# An antibody Fv against a Lauvirus phage protein, change by change

A tyrosine on one of the target's loops is the landmark of this site: it is the only aromatic side chain among neighbors that are largely basic or aliphatic. The target is a putative phage protein from Lauvirus lau218, or possibly one domain of it. The structures here, and every gain or loss in binding, come from computation rather than experiment.

Target sequence: MKTQKTTIQKGILKIIKQVKNSTNGNPRFIIQIGDNKPMITKADVMGYEINNKSGRNVEVETRVLYGKVMATDWA

Starting Fv: VH: QVQLQQPGTELVKPGASVKLSCKASGYTSTSAHMHWVKQRPGQGLEWIGHIYIGNGKTNYNEKFKRMATLTVDKSSSTAYMQLSSLTSEDSAVYYCARSEDYDDSQMNYWGQGTSVTVSS VL: EIQMTQTTSSLSASLGDRVTISCRASQDTGINRNWYQQKPDGTVKLLIYYNILLMSGVPSRFSGSGSGTDYSLTISNLEQEDIATYFCQQWHNNRATFGGGTKLEIK

Computed backbone of the complex, before any changes:
Amino acid sequence: MKTQKTTIQKGILKIIKQVKNSTNGNPRFIIQIGDNKPMITKADVMGYEINNKSGRNVEVETRVLYGKVMATDWA
Amino acid sequence: QVQLQQPGTELVKPGASVKLSCKASGYTSTSAHMHWVKQRPGQGLEWIGHIYIGNGKTNYNEKFKRMATLTVDKSSSTAYMQLSSLTSEDSAVYYCARSEDYDDSQMNYWGQGTSVTVSS
Amino acid sequence: EIQMTQTTSSLSASLGDRVTISCRASQDTGINRNWYQQKPDGTVKLLIYYNILLMSGVPSRFSGSGSGTDYSLTISNLEQEDIATYFCQQWHNNRATFGGGTKLEIK
């Protein structure tokens, strides 16, 4: 287990771009929550839900993984 | 965080082979790719290929396919690149670089490089 | 085969300046453009991936932009630590291709 900071971002979910699926087939998106900096979604189940939440006010758990700021789960 | 350890220098005679190592330390997983990149003195970066740590599947730049062989030893967290039939054109710094999170399209962490000198 | 061109191989600027480093691909391969910094000692770091996403710990004065075949890296408020060579890289058809690099010097 690593000590990783978890931050919650709140705001309107914008999908900036769907990028190439992960090498194991999971969808991946560049997103923006409110006026926060864009980030990538972690390549897991979160990517399957993202389209249903586009344009909605959401709360998103973020972490630094692999040197990247990632959206990892819904809060 | 991941660190990649490479030996600093290798001296090799023309026509010989060399096996370069890249040892990963820190948090590591098998869902990663190890890339290898060549840089001749004063020149840019040239991608050689990568290997998926989980199953050893390789993907090569065609330019290097006949001289480079990528392998991995998961038990020691070490990736290897063997370069064969070396000439002076192969004198360069060789970097290993690691992709993470099932995304092989960018290289998150880099080793410090191994300087290979091919001389008589 | 994709060719990546950084037409400016060397660039001089003053502390505090804003500079833009260009990267052109021979064809549109999408936004999978990455930027690397190579310090004079040879240390290489990924700065930006997917054109616009900063790696954690990279100062916000670094940014990427562009679309199609034309992409750029912008560095604002140049600092002494920004002395480096900057490489763009794209990923297409299971291959990475790097630009030729742009060496940034502070005068």

Binder residues carry a VH or VL label and are numbered sequentially along each chain, not by an antibody scheme. Unlabeled residues belong to the target.

At the start, VH Tyr27 and CDR-H3 gather around that tyrosine, Tyr66, with CDR-H3 also reaching Thr23, Arg28 and Lys68. CDR-L2 covers a hydrophobic patch formed by Val19, Ile30, Pro38, Met39 and Ile40. Each round is made on the running best and compared with it.

## Round 1: VH p.Asp101Glu, VH p.Tyr102Glu, VL p.Ile52Phe

This variant is predicted to bind more tightly. VH Asp101 lies against Tyr66 and Met70, with a backbone hydrogen bond to Arg28; the longer glutamate gives up Met70 and Arg28 but hydrogen-bonds to Tyr66. VH Glu102 keeps the tyrosine's backbone pairing with Thr23 and adds hydrogen bonds to Ser22 and Asn24, plausibly a better match for this polar loop.

VL Phe52 covers Ile30 as well as Pro38, where isoleucine reaches only Pro38. Nearby, VH Glu100 gains a salt bridge to Lys68. The credit cannot be divided, and all three changes carry forward.

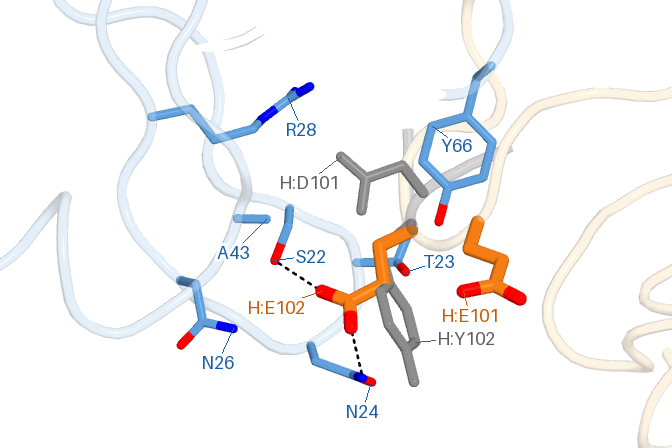
VH p.Tyr102Glu and p.Asp101Glu, old side chains in gray and new in orange, with target residues including Ser22, Thr23, Asn24 and Tyr66 in blue. In every panel, a dashed line is a polar contact in that particular model; the text counts only contacts that most of the models share.

## Round 2: VH p.Tyr109Trp, VL p.Ile31Phe, VL p.Phe52Pro

The calculation disfavors this set. Both enlarged side chains find extra surface: VH Trp109 adds Gly67 to its Tyr66 contact, and VL Phe31 adds Ile30 to Lys17. However, VL Pro52 loses the phenylalanine's hold on Ile30 and Pro38, and VH Glu100 parts from Lys68. Those losses probably outweigh the added packing, and nothing is kept.

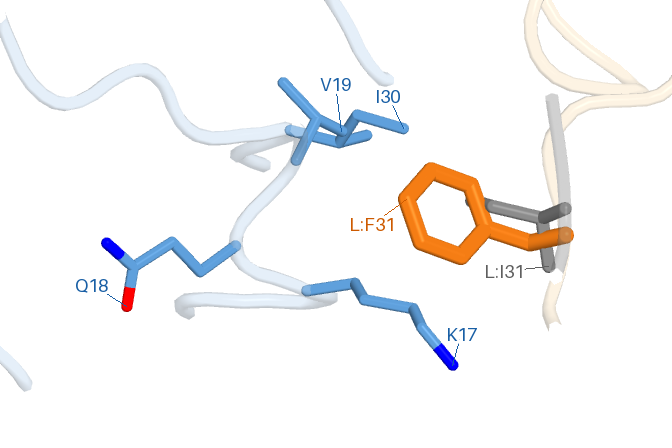
VL p.Ile31Phe beside the target's Lys17, Val19 and Ile30.

## Round 3: VH p.Glu101Ile, VH p.Glu102Thr, VL p.Asn94Trp

Predicted binding is much weaker. VH Ile101 cannot make the glutamate's hydrogen bond to Tyr66 and only grazes Thr23. VH Thr102 exchanges the whole network with Ser22, Thr23 and Asn24 for a backbone hydrogen bond to Arg28. VL position 94 goes from brushing Lys20 to no stable contact. The lost polar contacts in CDR-H3 are the likeliest cause, and the running best stands.

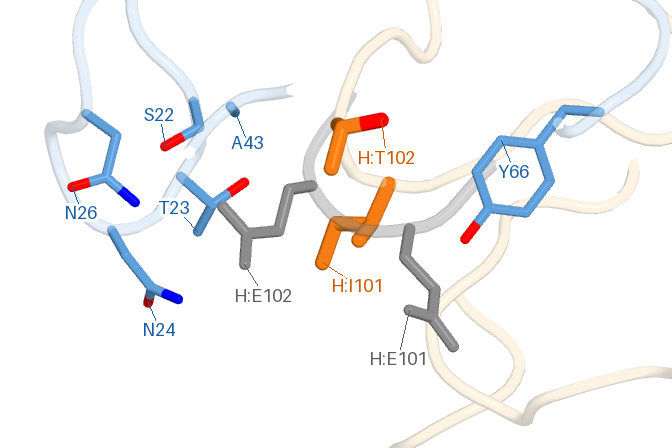
VH p.Glu102Thr and p.Glu101Ile with the target's Ser22, Thr23, Asn24 and Tyr66.

## Round 4: VH p.Tyr27Asp, VH p.Glu100Gly, VH p.Glu102Ser, VH p.Tyr109Leu

These four changes are disfavored together. Three of the original side chains, VH Tyr27, VH Glu100 and VH Tyr109, rest against Tyr66, and their smaller replacements touch it faintly or not at all. Glycine also removes the salt bridge to Lys68, while VH Ser102 retains only packing against Ser22. Uncovering the target's ring probably contributes to the loss, and the set is dropped.

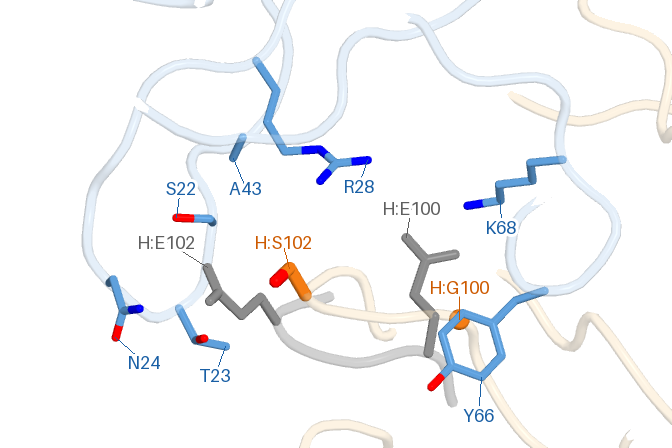
VH p.Glu102Ser and p.Glu100Gly near the target's Ser22, Thr23, Asn24, Tyr66 and Lys68.

## Round 5: VH p.Glu100Leu, VH p.Glu101Ile, VH p.Asp103Glu

The variant is predicted to bind more weakly. VH Leu100 still sits against Tyr66 but has no charge to offer Lys68. VH Ile101 again loses Tyr66, and the unchanged VH Glu102 loses its hydrogen bonds to the Ser22–Asn24 loop. VH Glu103 preserves the aspartate's salt bridge to Arg28, so suspicion falls on the two hydrophobic replacements. None is retained.

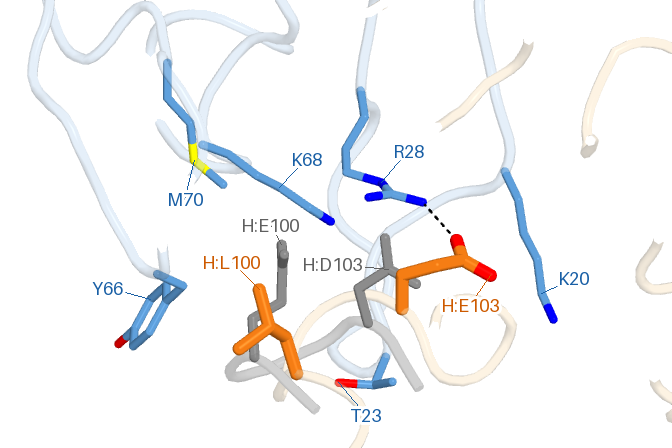
VH p.Asp103Glu and p.Glu100Leu with the target's Arg28, Tyr66 and Lys68.

## Round 6: VH p.Ser105Gly, VH p.Gln106Asp, VH p.Asn108Phe, VL p.Asn94Gly

The calculation favors this combination. At VH position 106, a neutral hydrogen bond to Lys68 becomes a salt bridge, and VH Asp103 now pairs with that lysine too. VH Phe108 trades asparagine's hydrogen bond to the Tyr66 backbone for packing against Tyr66 and Gly67. Neither glycine makes a lasting contact.

Acids around the lysine and a ring beside the tyrosine are a plausible explanation, even though VH Glu102 gives up hydrogen bonds to Ser22 and Thr23. All four changes join the running best.

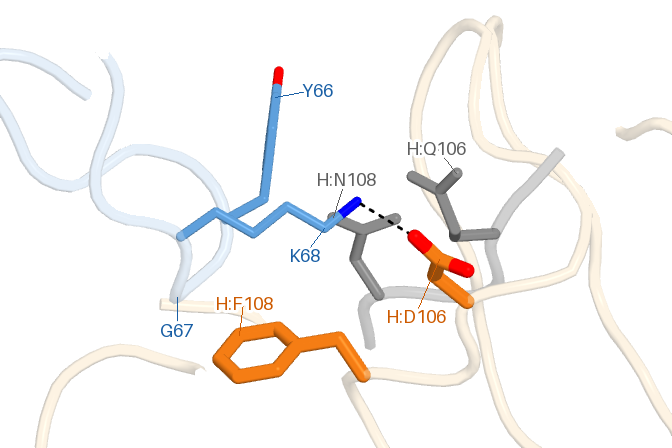
VH p.Asn108Phe and p.Gln106Asp next to the target's Tyr66, Gly67 and Lys68.

## Round 7: VH p.Glu101Asp, VH p.Asp106Gln, VH p.Phe108Asn, VL p.Phe52Ile

Predicted binding is essentially unchanged. All four positions return to their starting residues. VH Asp101 hydrogen-bonds to Thr23 instead of Tyr66, VH Gln106 swaps the Lys68 salt bridge for a hydrogen bond, and VH Asn108 trades packing for its old bond to the Tyr66 backbone. VL Ile52 touches Ile16 and Pro38 instead of Ile30 and Pro38.

Each finds an alternative contact, which may explain the tie. It also warns against crediting the earlier gains to any one of these four residues. The running best stays as it is.

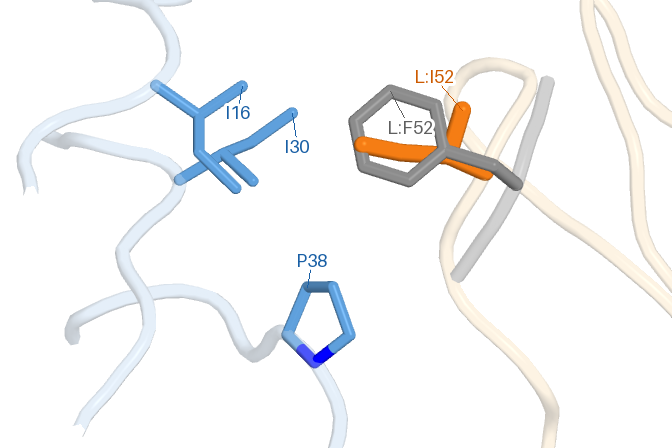
VL p.Phe52Ile with the target's Ile16, Ile30 and Pro38.

## Round 8: VH p.Glu102Ile, VL p.Tyr49Asn, VL p.Leu53Tyr, VL p.Ser56Asn

This set is strongly disfavored. The model cannot place the Fv reliably, so only the old contacts can be read. In the running best, VH Glu102 forms a salt bridge with Arg28, and the framework residue VL Tyr49 lies across Ile40 and Lys68. VL Leu53 fits against Ile30, Pro38 and Met39, while VL Ser56 touches Val64 and pairs backbones with Gly67. Disturbing so many anchors at once may be too much, and the changes are discarded.

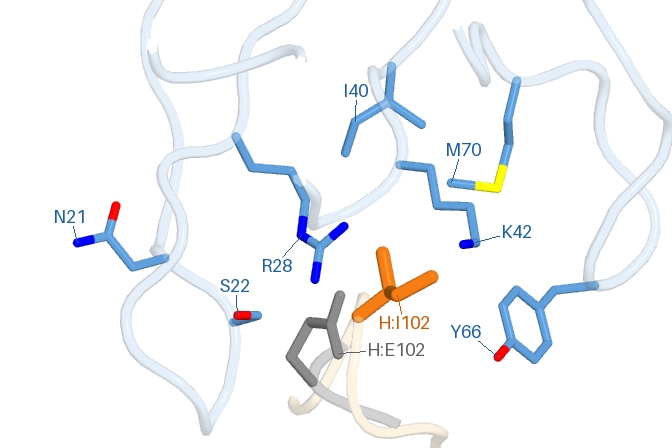
VH p.Glu102Ile with target residues including Ser22, Arg28 and Tyr66.

## Round 9: VH p.Ala32Gly, VL p.Asn32Pro, VL p.Leu54Glu

Tighter binding is predicted. VL Leu54 merely rests against Lys37, whereas glutamate keeps that packing and adds a salt bridge. This is the most direct explanation, although indirect effects of VH Gly32 and VL Pro32 cannot be excluded; neither position has a stable target contact before or after.

Elsewhere, VH Glu102 gains a hydrogen bond to Thr23, and VL Tyr50 leaves Ile40 and takes over Lys17 from VL Ile31. All three changes are adopted.

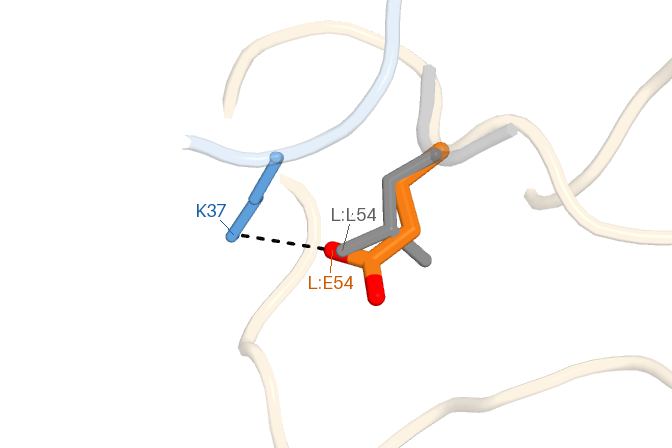
VL p.Leu54Glu beside the target's Lys37.

## Round 10: VH p.Tyr27Lys, VH p.Glu100Asp, VL p.Leu53Phe

The calculation comes out heavily against this variant. VH Lys27 loses the tyrosine's contact with Tyr66 and brings positive charge toward an already basic site. The other two changes look conservative: VH Asp100 retains Tyr66 and the Lys68 salt bridge, and VL Phe53 meets the same three residues as leucine. However, VH Glu102 loses Ser22 and the Thr23 backbone, suggesting that CDR-H3 shifts. The running best is unaltered.

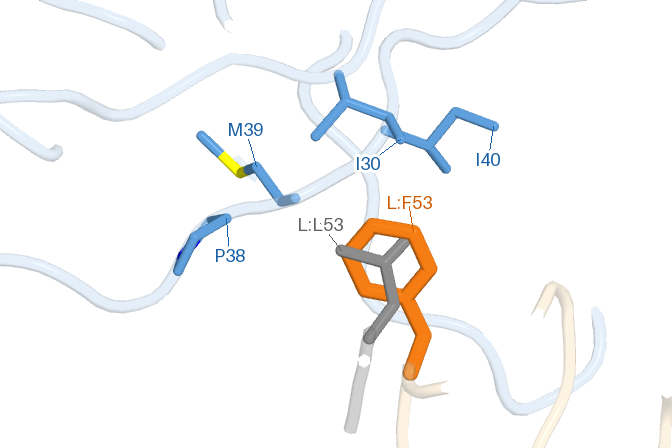
VL p.Leu53Phe with the target's Ile30, Pro38, Met39 and Ile40.

## Round 11: VH p.Glu102Pro, VH p.Phe108Asp, VL p.Trp91Gly

This design is expected to bind far more weakly. Proline has neither a carboxylate nor a backbone NH, and VH Pro102 only skims Thr23, where glutamate makes hydrogen bonds. VH Asp108 abandons Tyr66 for a salt bridge to Lys68, but VH Glu100 loses its own, so the lysine merely changes partners. VL position 91 has no lasting target contact either way, though removing a tryptophan could loosen the Fv itself. None of this carries forward.

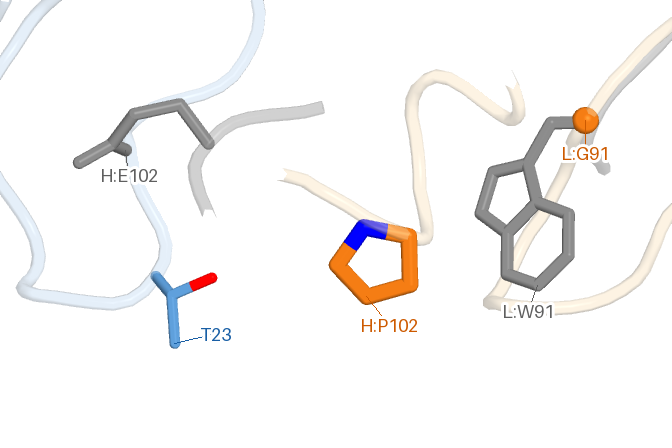
VH p.Glu102Pro and VL p.Trp91Gly with the target's Thr23, the old binder overlaid on the new pose.

## Round 12: VH p.Glu101Tyr, VH p.Glu102Lys, VH p.Asp106Gln, VL p.Glu54Leu

A large drop in binding is predicted. VH Tyr101 touches Thr23 as glutamate does, but VH Lys102 replaces hydrogen bonds with glancing contacts along Thr23–Asn26, Arg28 and Ala43. VH Gln106 and VL Leu54 stay with Lys68 and Lys37, respectively, without the salt bridges, and VH Glu100 loses its bridge as well. Removing four acids and adding a base probably suits this positive surface poorly, and the set is not kept.

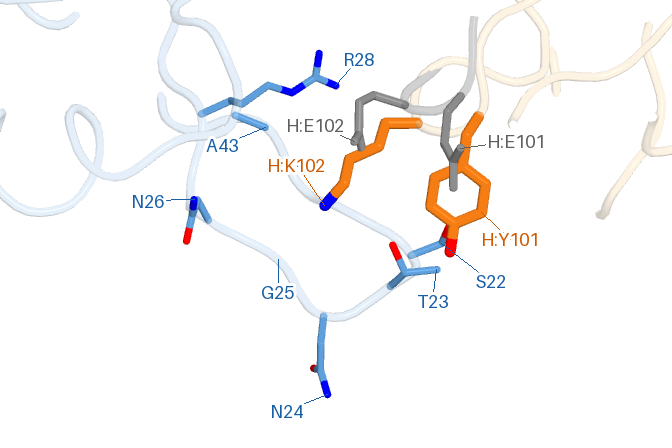
VH p.Glu102Lys and p.Glu101Tyr along the target's Ser22–Asn26 loop, with Arg28 and Ala43.

## Round 13: VH p.Phe108Trp, VL p.Tyr50Asn, VL p.Leu53Glu

These changes are sharply disfavored, and no trustworthy pose emerges. In the running best, VL Tyr50 spans Lys17, Val19 and Ile30, VL Leu53 covers Ile30, Pro38 and Met39, and VH Phe108 meets Tyr66. A small amide and an acid are presumably poor covers for the hydrophobic patch, while the tryptophan's effect cannot be separated out. The running best holds.

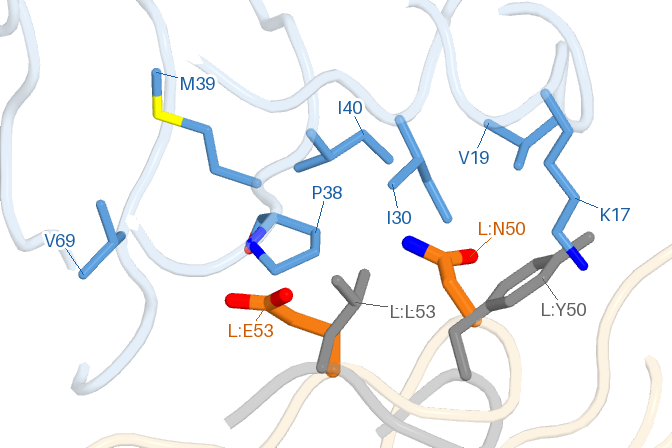
VL p.Leu53Glu and p.Tyr50Asn with the target's Lys17, Val19, Ile30, Pro38 and Met39.

## Round 14: VH p.Glu100Asp, VH p.Phe108Leu, VL p.Tyr50Asp

The variant is predicted to bind much more weakly. VL Asp50 loses the tyrosine's packing, barely reaches Val19, Ile30 and Ile40, and makes no salt bridge with Lys17. Negative charge seems unhelpful where a ring covers nonpolar surface.

VH Asp100 and VH Leu108 keep their predecessors' contacts. As in round 10, though, aspartate at VH 100 coincides with VH Glu102 losing Ser22 and the Thr23 backbone, so the shorter acid may displace the loop. All three are set aside.

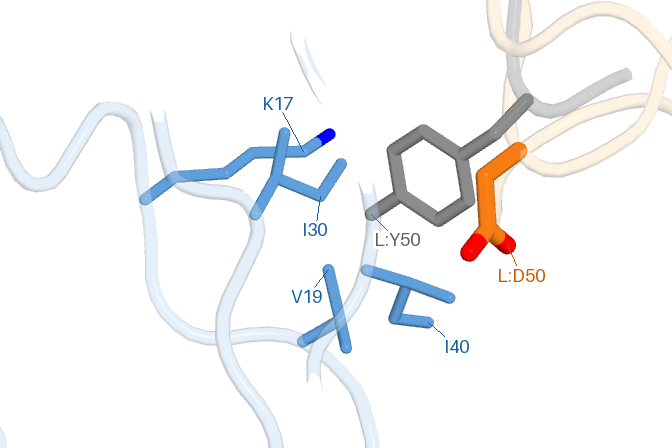
VL p.Tyr50Asp with the target's Lys17, Val19, Ile30 and Ile40.

## Round 15: VH p.Glu102Ser, VH p.Asp106Gln, VH p.Phe108His

The calculation strongly disfavors this trio. VH Ser102 loses Ser22 and Thr23 and just brushes Arg28. VH His108 keeps the phenylalanine's Tyr66 contact and hydrogen-bonds to Lys68, as does VH Gln106, but the salt bridges from VH positions 100 and 106 are gone. Since VH Gln106 is also present in the tie of round 7, the serine is a likelier suspect, though it is not isolated. These changes are not kept.

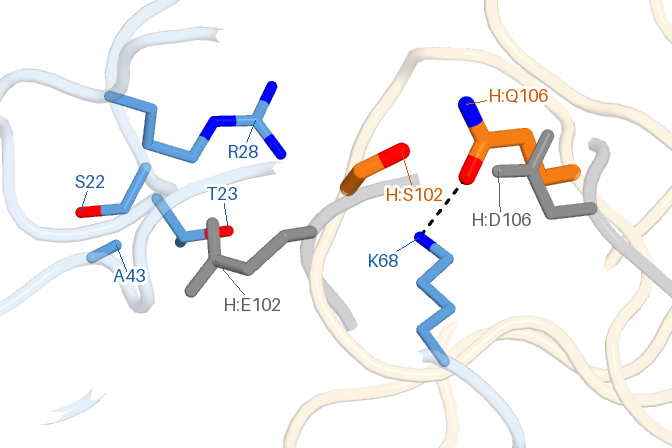
VH p.Glu102Ser and p.Asp106Gln with the target's Ser22, Thr23, Arg28 and Lys68.

## The resulting Fv and what the target asks for

The best design overall is the one from round 9, combining the changes of rounds 1, 6 and 9. It is predicted to bind far more tightly than the starting Fv, with a confidently modelled interface.

Final Fv: VH: QVQLQQPGTELVKPGASVKLSCKASGYTSTSGHMHWVKQRPGQGLEWIGHIYIGNGKTNYNEKFKRMATLTVDKSSSTAYMQLSSLTSEDSAVYYCARSEEEDDGDMFYWGQGTSVTVSS VL: EIQMTQTTSSLSASLGDRVTISCRASQDTGIPRNWYQQKPDGTVKLLIYYNFLEMSGVPSRFSGSGSGTDYSLTISNLEQEDIATYFCQQWHNGRATFGGGTKLEIK

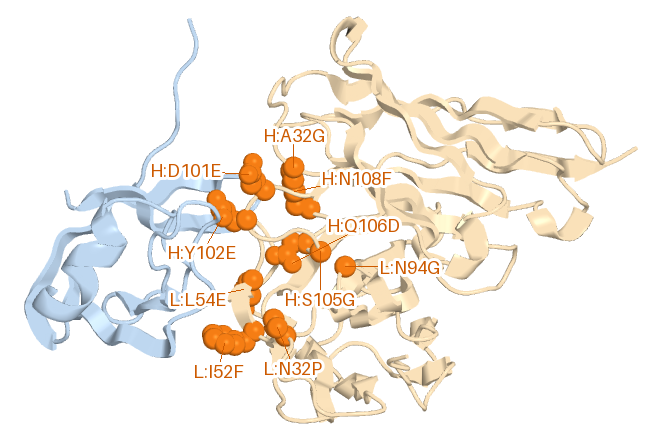
The whole final complex, with the target in pale blue, the binder in pale orange and side chains that differ from the start as orange spheres.

The predictions favor acids facing the target's basic residues: VH Glu100, VH Asp103 and VH Asp106 around Lys68, VH Asp103 also at Arg28, and VL Glu54 at Lys37. They favor glutamate at VH 102, against Ser22 and Thr23, where every replacement tried belongs to a disfavored set.

The nonpolar surfaces are best served, in these models, by rings and leucine: VH Tyr27 at Tyr66, VL Tyr49 at Ile40, and VL Tyr50 and VL Leu53 across the patch around Ile30. VL Ser56 adds a backbone hydrogen bond to Gly67. There appears to be some latitude at VH 101, 106 and 108 and VL 52, where the starting residues, restored together, do about as well.

The calculations argue against lysine at VH 27 or 102, shortening or neutralizing VH Glu100, isoleucine at VH 101, proline at VL 52, and small polar or acidic residues on the hydrophobic patch. Because every round combines changes, these preferences are inferred from patterns across variants.